Q: The target is quinol monooxygenase YgiN from Kribbella: MSVLMTLRVTGDPTAIEKMGADNGALFKGVIADASSRGLISHHFYGSETEVLVVDEWPDEAAFQAFFESSGPQIEQIMSAAGVTAQPAVEFWRPLEVGDEVG

The starting minibinder is: SELEKEKALLLFSVQMYARLERKDPAKFEKHIKKEVEKYKNRPEMMEALKEIGRQLLEENGPDAPEPKSFRMSLAQAETLKKLVAQ

Co-folded model of the target and the binder:
């Protein structure tokens, strides 16, 4: 059973999009490491003032191993997003409600 | 400012260690000692690290009334109490 990870930071969603456009090799390298450790899916979302990362991992330990190996690169990406205070990471188990779409 | 960015990234990293290493408090302690060593000659960053420790103890510590997302282990809390006291 996989887990969903959410990582939320106060930041500028436009800045992260620009960082991704300007620094594709950095983002691809980080995702390649994550994929080697079992990353199932990865998406960025933005509100007016927040950036949300939504990942699916095989388990929390897989994300922990990724964070230990790619921490510096993750910090570069977060800096580009204009990270300020109160980053939050949470892990969620899938629920079987029966109304899933897709 | 660059200093405020560095403080924010430190908060991010320490919060992640605290959350991810609940079941390995010796590893958490090693990470905290590493940050102490890194910042021991930079007073503003050392104070920031202590303030982060105070914040985590208040929000996620053993005595937090309703910790959001996680509660740290007793051993992690002792590591942070020592950090704050030095």

A: None of these binders has been made or tested; all structures and binding effects are predictions.

Q: The first step is Y17T/E21N. Binder Tyr17 rests against target Phe67, and binder Glu21 lies near the like-charged target Glu68. How would you describe the impact on binding?

A: Negative, most likely. The variant has no reliably predicted pose. Losing the aromatic contact may outweigh any relief of repulsion. The starting design remains the parent, the best design so far.

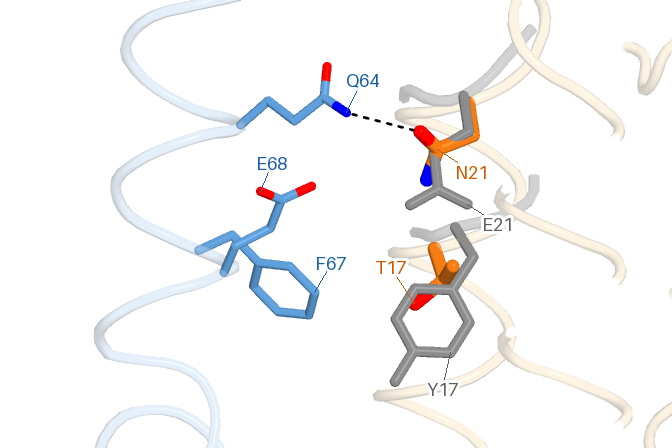
Y17T/E21N near target Gln64, Phe67 and Glu68, with old side chains gray, new ones orange and target residues blue. Throughout, dashed lines are the polar contacts of just the one model drawn; the discussion ignores those that don't recur across predictions.

Q: Binder Phe12 touches target Leu7, Phe67, Ile74, Met78 and Pro87, while binder Met16 touches target Phe63, Phe67 and Val89. What is expected of F12M/M16V relative to the parent?

A: Likely impaired binding, with no dependable pose. Both swaps shrink side chains on the binder's first helix, perhaps underfilling this hydrophobic patch.

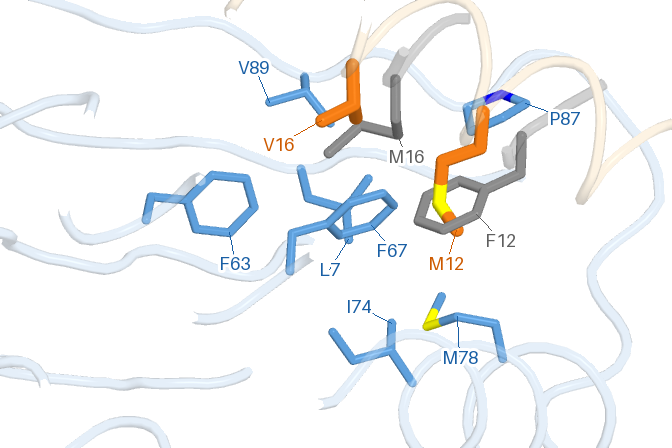
F12M/M16V among target Leu7, Phe63, Phe67, Ile74, Met78, Pro87 and Val89.

Q: F12Q/R22K replaces that same ring and binder Arg22, a loop residue salt-bridged to target Glu60. Is this variant worse at binding than the parent?

A: Yes, it is predicted to be worse, and its placement is uncertain. Lysine keeps the charge, so polar glutamine in a greasy site is the likelier cause.

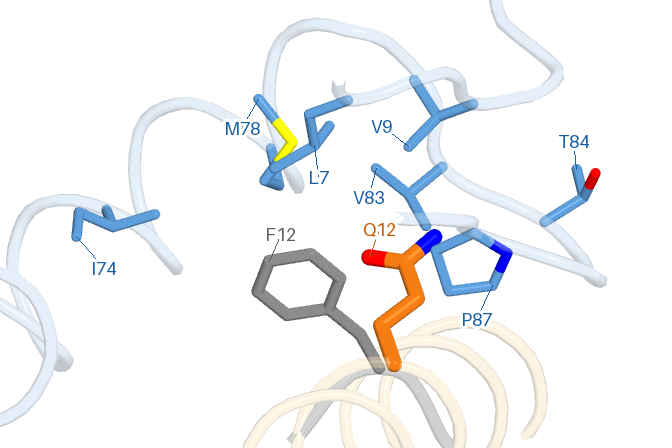
F12Q laid onto the parent's pose, near target Leu7, Ile74, Met78 and Pro87.

Q: Y17W/L20K changes binder Tyr17, on target Phe67, and binder Leu20, nestled against target Phe63, Gln64, Phe67 and Phe91. Does it make a weaker binder?

A: Yes, weaker in the prediction, with no trustworthy pose. Burying lysine among aromatic rings is probably costly, though the bulky tryptophan may contribute.

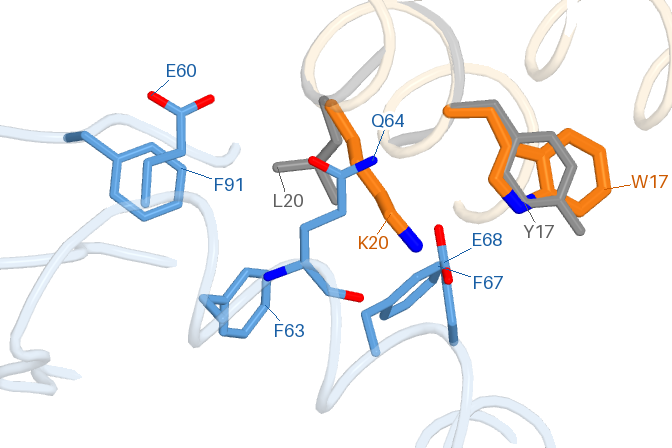
Y17W/L20K laid onto the parent's pose, near target Phe63, Gln64, Phe67 and Phe91.

Q: Binder Ser69, in a loop, touches target Glu90. Is S69N likely to be harmful to binding?

A: No, likely neutral. Asparagine meets target Ala88 instead, apparently trading one peripheral contact for another. The parent stays.

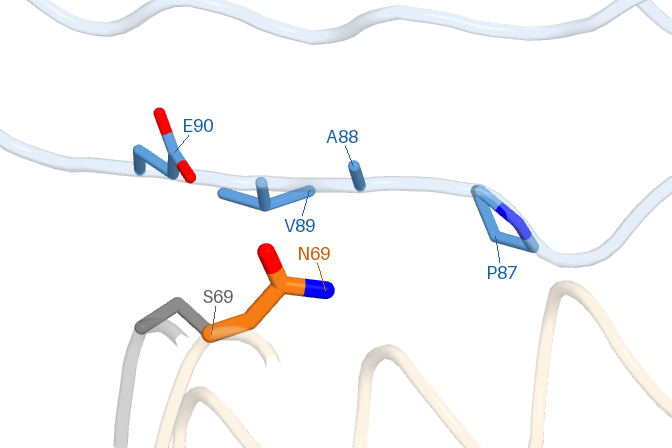
S69N beside target Pro87, Ala88, Val89 and Glu90.

Q: R22A removes the binder arginine paired with target Glu60. How would you describe its impact?

A: Negligible, most likely. Alanine makes no lasting target contact, suggesting that the salt bridge adds little. The swap is not kept.

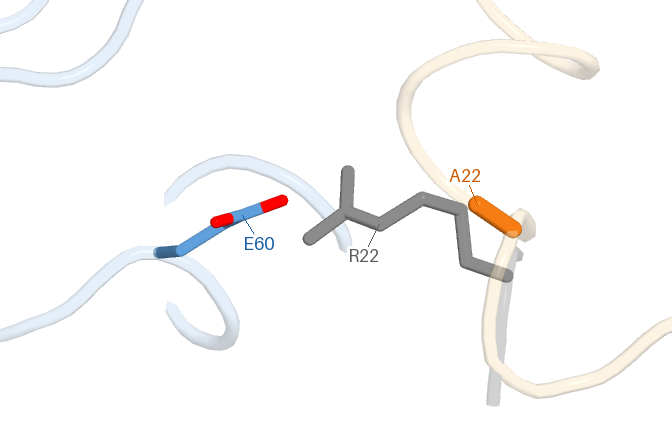
R22A with target Glu60.

Q: Binder Arg19, on the first helix, also pairs with target Glu60 and leans on target Val89 and Phe91. What is the expected outcome of R19Q?

A: Likely improved binding. Glutamine still touches target Val89 and hydrogen-bonds to the backbone of target Pro87 and Val89, while binder Met16 gains contact with that proline. The shorter amide seems to suit this strand edge. This becomes the parent.

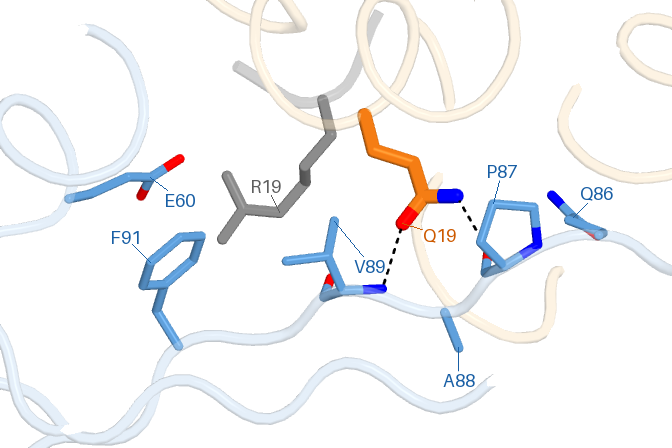
R19Q near target Glu60, Pro87, Val89 and Phe91.

Q: Q19F/K27Y replaces that backbone-bonding glutamine and binder Lys27, on the second helix, which pairs with target Glu68. Is it worse than the parent?

A: Yes, it is predicted to be far worse, and cannot be placed reliably. Phenylalanine cannot make the amide's hydrogen bonds, nor tyrosine the salt bridge; either loss could matter.

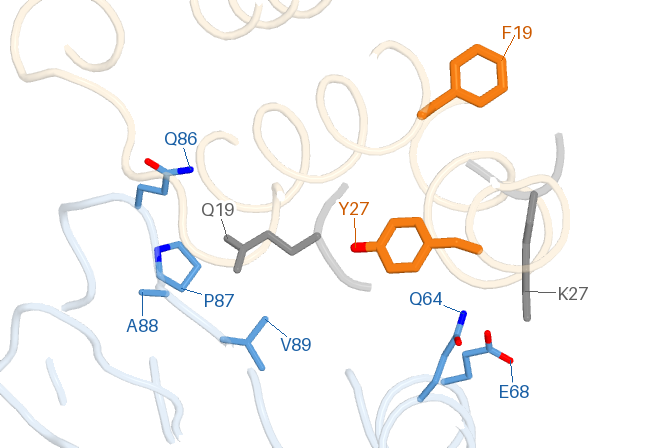
Q19F/K27Y laid onto the parent's pose, near target Glu68, Pro87 and Val89.

Q: Binder Gln15, on the first helix, lies against target loop residues Gln86 and Pro87. Does Q15S make a weaker binder?

A: No, a stronger one is predicted. Serine touches only target Pro87, so the contacts alone do not explain the gain; perhaps a small residue eases crowding. The parent now carries Q15S/R19Q.

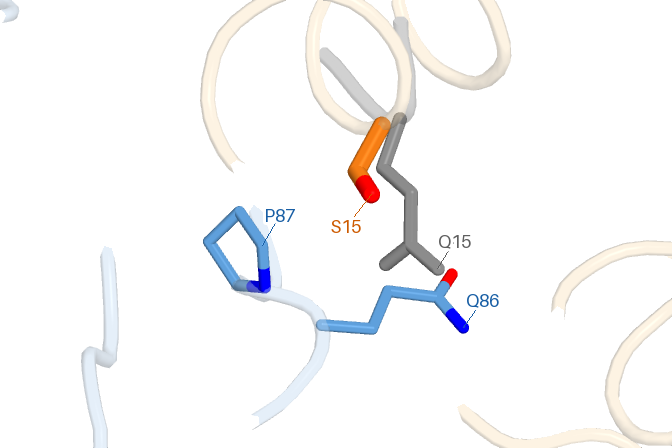
Q15S beside target Gln86 and Pro87.

Q: Binder Ser15 touches target Pro87, and binder Leu20 now touches target Phe63, Phe67, Val89 and Phe91. Is S15M/L20V likely to be harmful?

A: Yes, likely harmful. Methionine reaches target Gln86 and Pro87. Valine keeps only target Phe67 of those four, adding contact and a backbone hydrogen bond with target Gln64. Binder Leu11, Phe12 and Met16 also lose contacts, suggesting that the helix sits less snugly.

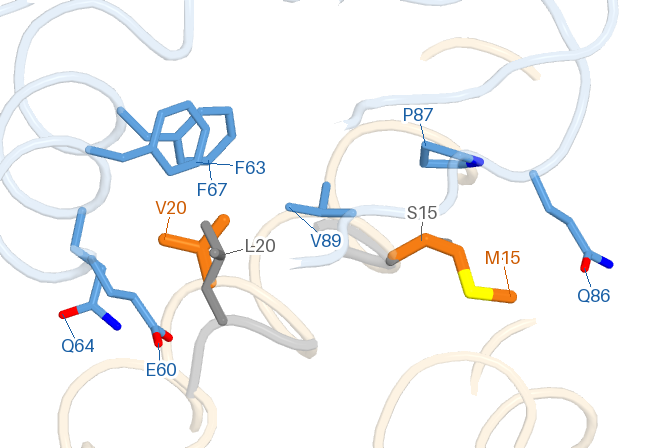
S15M/L20V near target Phe63, Gln64, Phe67, Gln86, Pro87 and Val89.

Q: Binder Met16 sits among target Leu7, Phe63, Phe67, Pro87 and Val89. How would you describe the impact of M16G?

A: Negative, most likely. Glycine only grazes target Phe67 and Pro87, and binder Phe12 and Ser15 lose contacts too. The swap probably leaves a cavity and may loosen the helix.

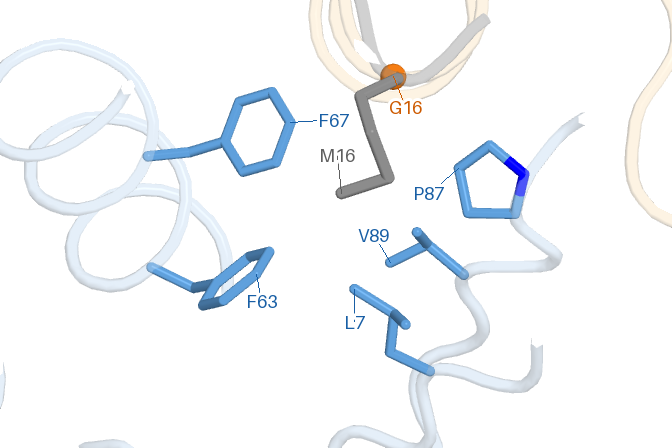
M16G among target Leu7, Phe63, Phe67, Pro87 and Val89.

Q: Binder Arg22 pairs with target Glu60, and binder Gln55, on the third helix, just brushes target Gln86. What is expected of R22P/Q55E?

A: Likely impaired binding. Proline has no stable target contact, glutamate still only brushes target Gln86, and binder Ser69 gains a hydrogen bond to that residue. Since alanine is tolerated at binder position 22, proline's rigidity or the added negative charge is a likelier cause than the lost bridge.

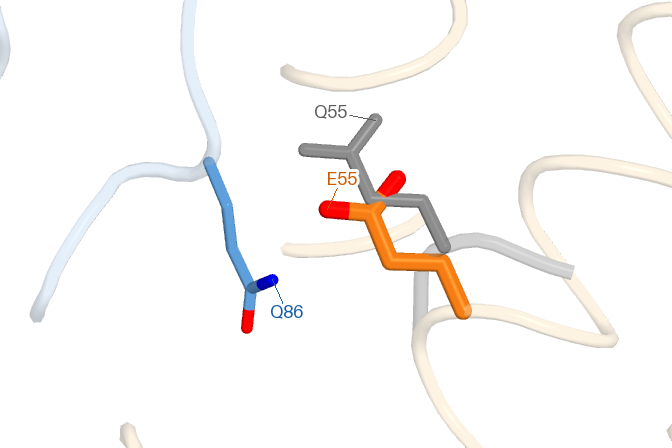
Q55E beside target Gln86.

Q: L20A trims the binder leucine lying against target Phe63, Phe67, Val89 and Phe91. Is this variant worse than the parent?

A: Yes, far worse by prediction, with no credible pose. Alanine is presumably too short to fill this aromatic site.

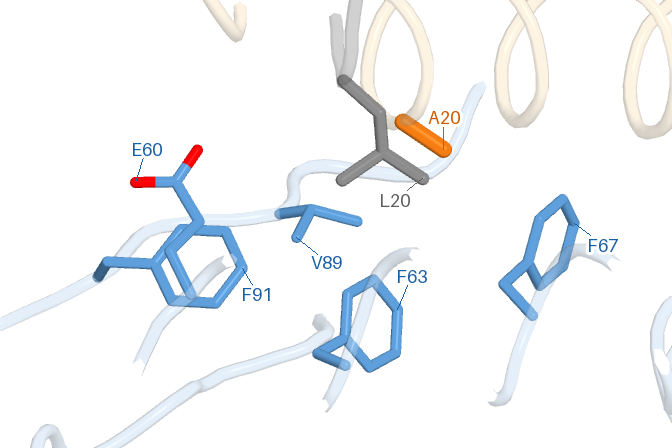
L20A near target Phe63, Phe67, Val89 and Phe91.

Q: Binder Leu9, on the first helix, touches target Glu75 and Ser79, and binder Ser69 now touches target Ala88. Does L9M/S69N make a weaker binder?

A: No, a far stronger one is predicted, and it becomes the parent. Both positions keep their contacts, and methionine also reaches target Met78 and Val83. Binder Ala8 and Tyr17 gain contacts and binder Ser15 hydrogen-bonds to target Gln86, while binder Ser13 loses its hydrogen bond and binder Arg22 its salt bridge. With S69N neutral on an earlier parent, methionine's longer reach is the probable cause, though L9M never appears alone.

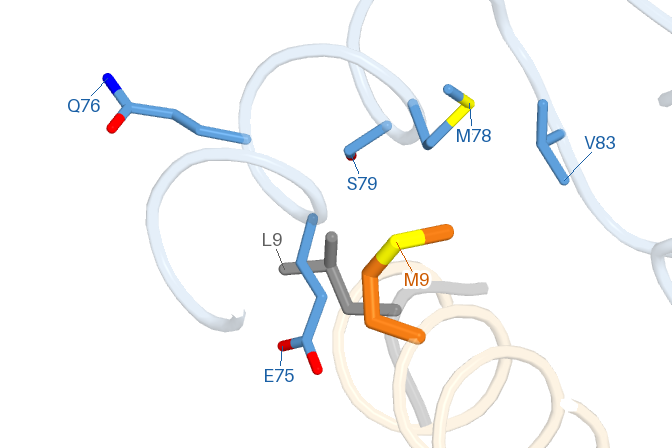
L9M near target Glu75, Met78, Ser79 and Val83.

Q: Binder Leu20 fills its aromatic site, now with a backbone hydrogen bond to target Gln64, and binder Lys27 pairs with target Glu68. Is L20D/K27S likely to be harmful?

A: Yes, likely very harmful. Aspartate touches and hydrogen-bonds only to target Gln64, serine finds no steady partner, and binder Ala8, Met9 and Ser15 lose interactions. A carboxylate probably suits the hydrophobic site poorly, and the lost bridge may add to the cost.

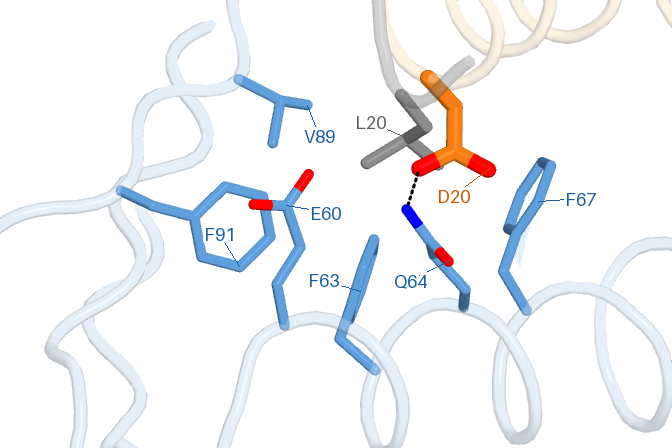
L20D near target Phe63, Gln64, Phe67, Val89 and Phe91.

Q: Binder Ser15 hydrogen-bonds to target Gln86 and touches target Pro87. How would you describe the impact of restoring glutamine with S15Q?

A: Strongly negative, most likely. Glutamine touches both residues but lacks the hydrogen bond. Binder Met9 loses target Met78 and Val83, and binder Ala8 loses target Thr84, although binder Ser13 and Asn69 gain hydrogen bonds. The longer side chain may prop the helix away from the target's loop.

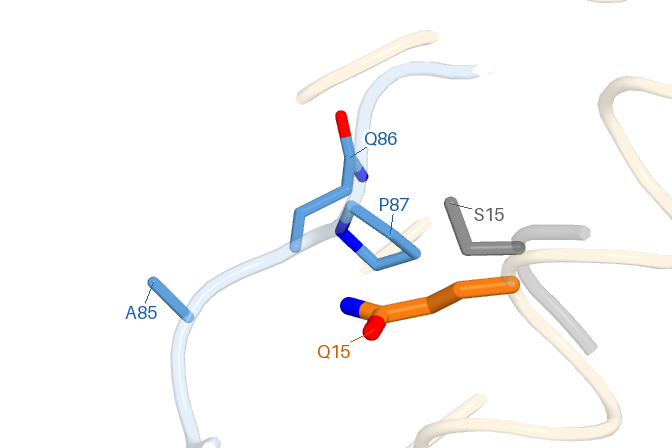
S15Q beside target Ala85, Gln86 and Pro87.

Q: In the binder's loop, Glu66 has no lasting target contact and Asn69 touches target Ala88. What is expected of E66K/N69H?

A: Likely impaired binding. Lysine finds no steady partner either, and histidine touches target Gln86 and Ala88. Binder Arg22 regains its salt bridge, while binder Leu20 loses its backbone hydrogen bond. These changes do not clearly explain the decline, and the parent stays.

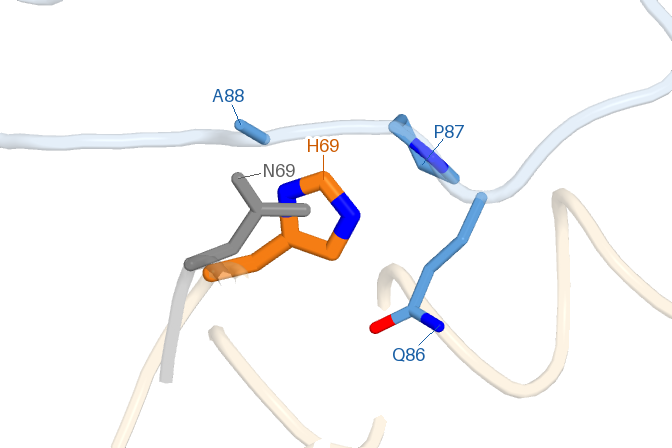
N69H beside target Gln86, Pro87 and Ala88.

Q: Which design ranks best overall?

A: The L9M/Q15S/R19Q/S69N variant, which has a confidently modelled interface and is predicted to bind far better than the start: SELEKEKAMLLFSVSMYAQLERKDPAKFEKHIKKEVEKYKNRPEMMEALKEIGRQLLEENGPDAPEPKNFRMSLAQAETLKKLVAQ

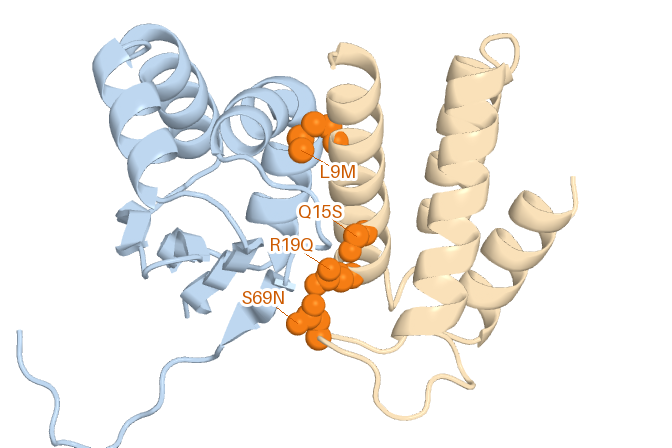
The whole final complex, with the target pale blue, the binder pale orange and side chains that differ from the start as orange spheres.

Q: What does this target want from a binder?

A: The predictions favor large hydrophobic side chains along one face of the binder's first helix: Met9 reaching target Met78 and Val83, Phe12 against target Phe67, Ile74 and Met78, and Met16 and Leu20 covering target Phe63, Phe67 and Val89. Single swaps support the last two most directly. Alongside them, the predictions favor a small serine at binder position 15, by target Gln86, and glutamine at binder position 19, bonding to the target's backbone.

The salt bridges to target Glu60 look dispensable, while the one from binder Lys27 is never changed alone, so its value is uncertain. The predictions disfavor small, polar or charged residues on the hydrophobic face and long side chains at binder position 15.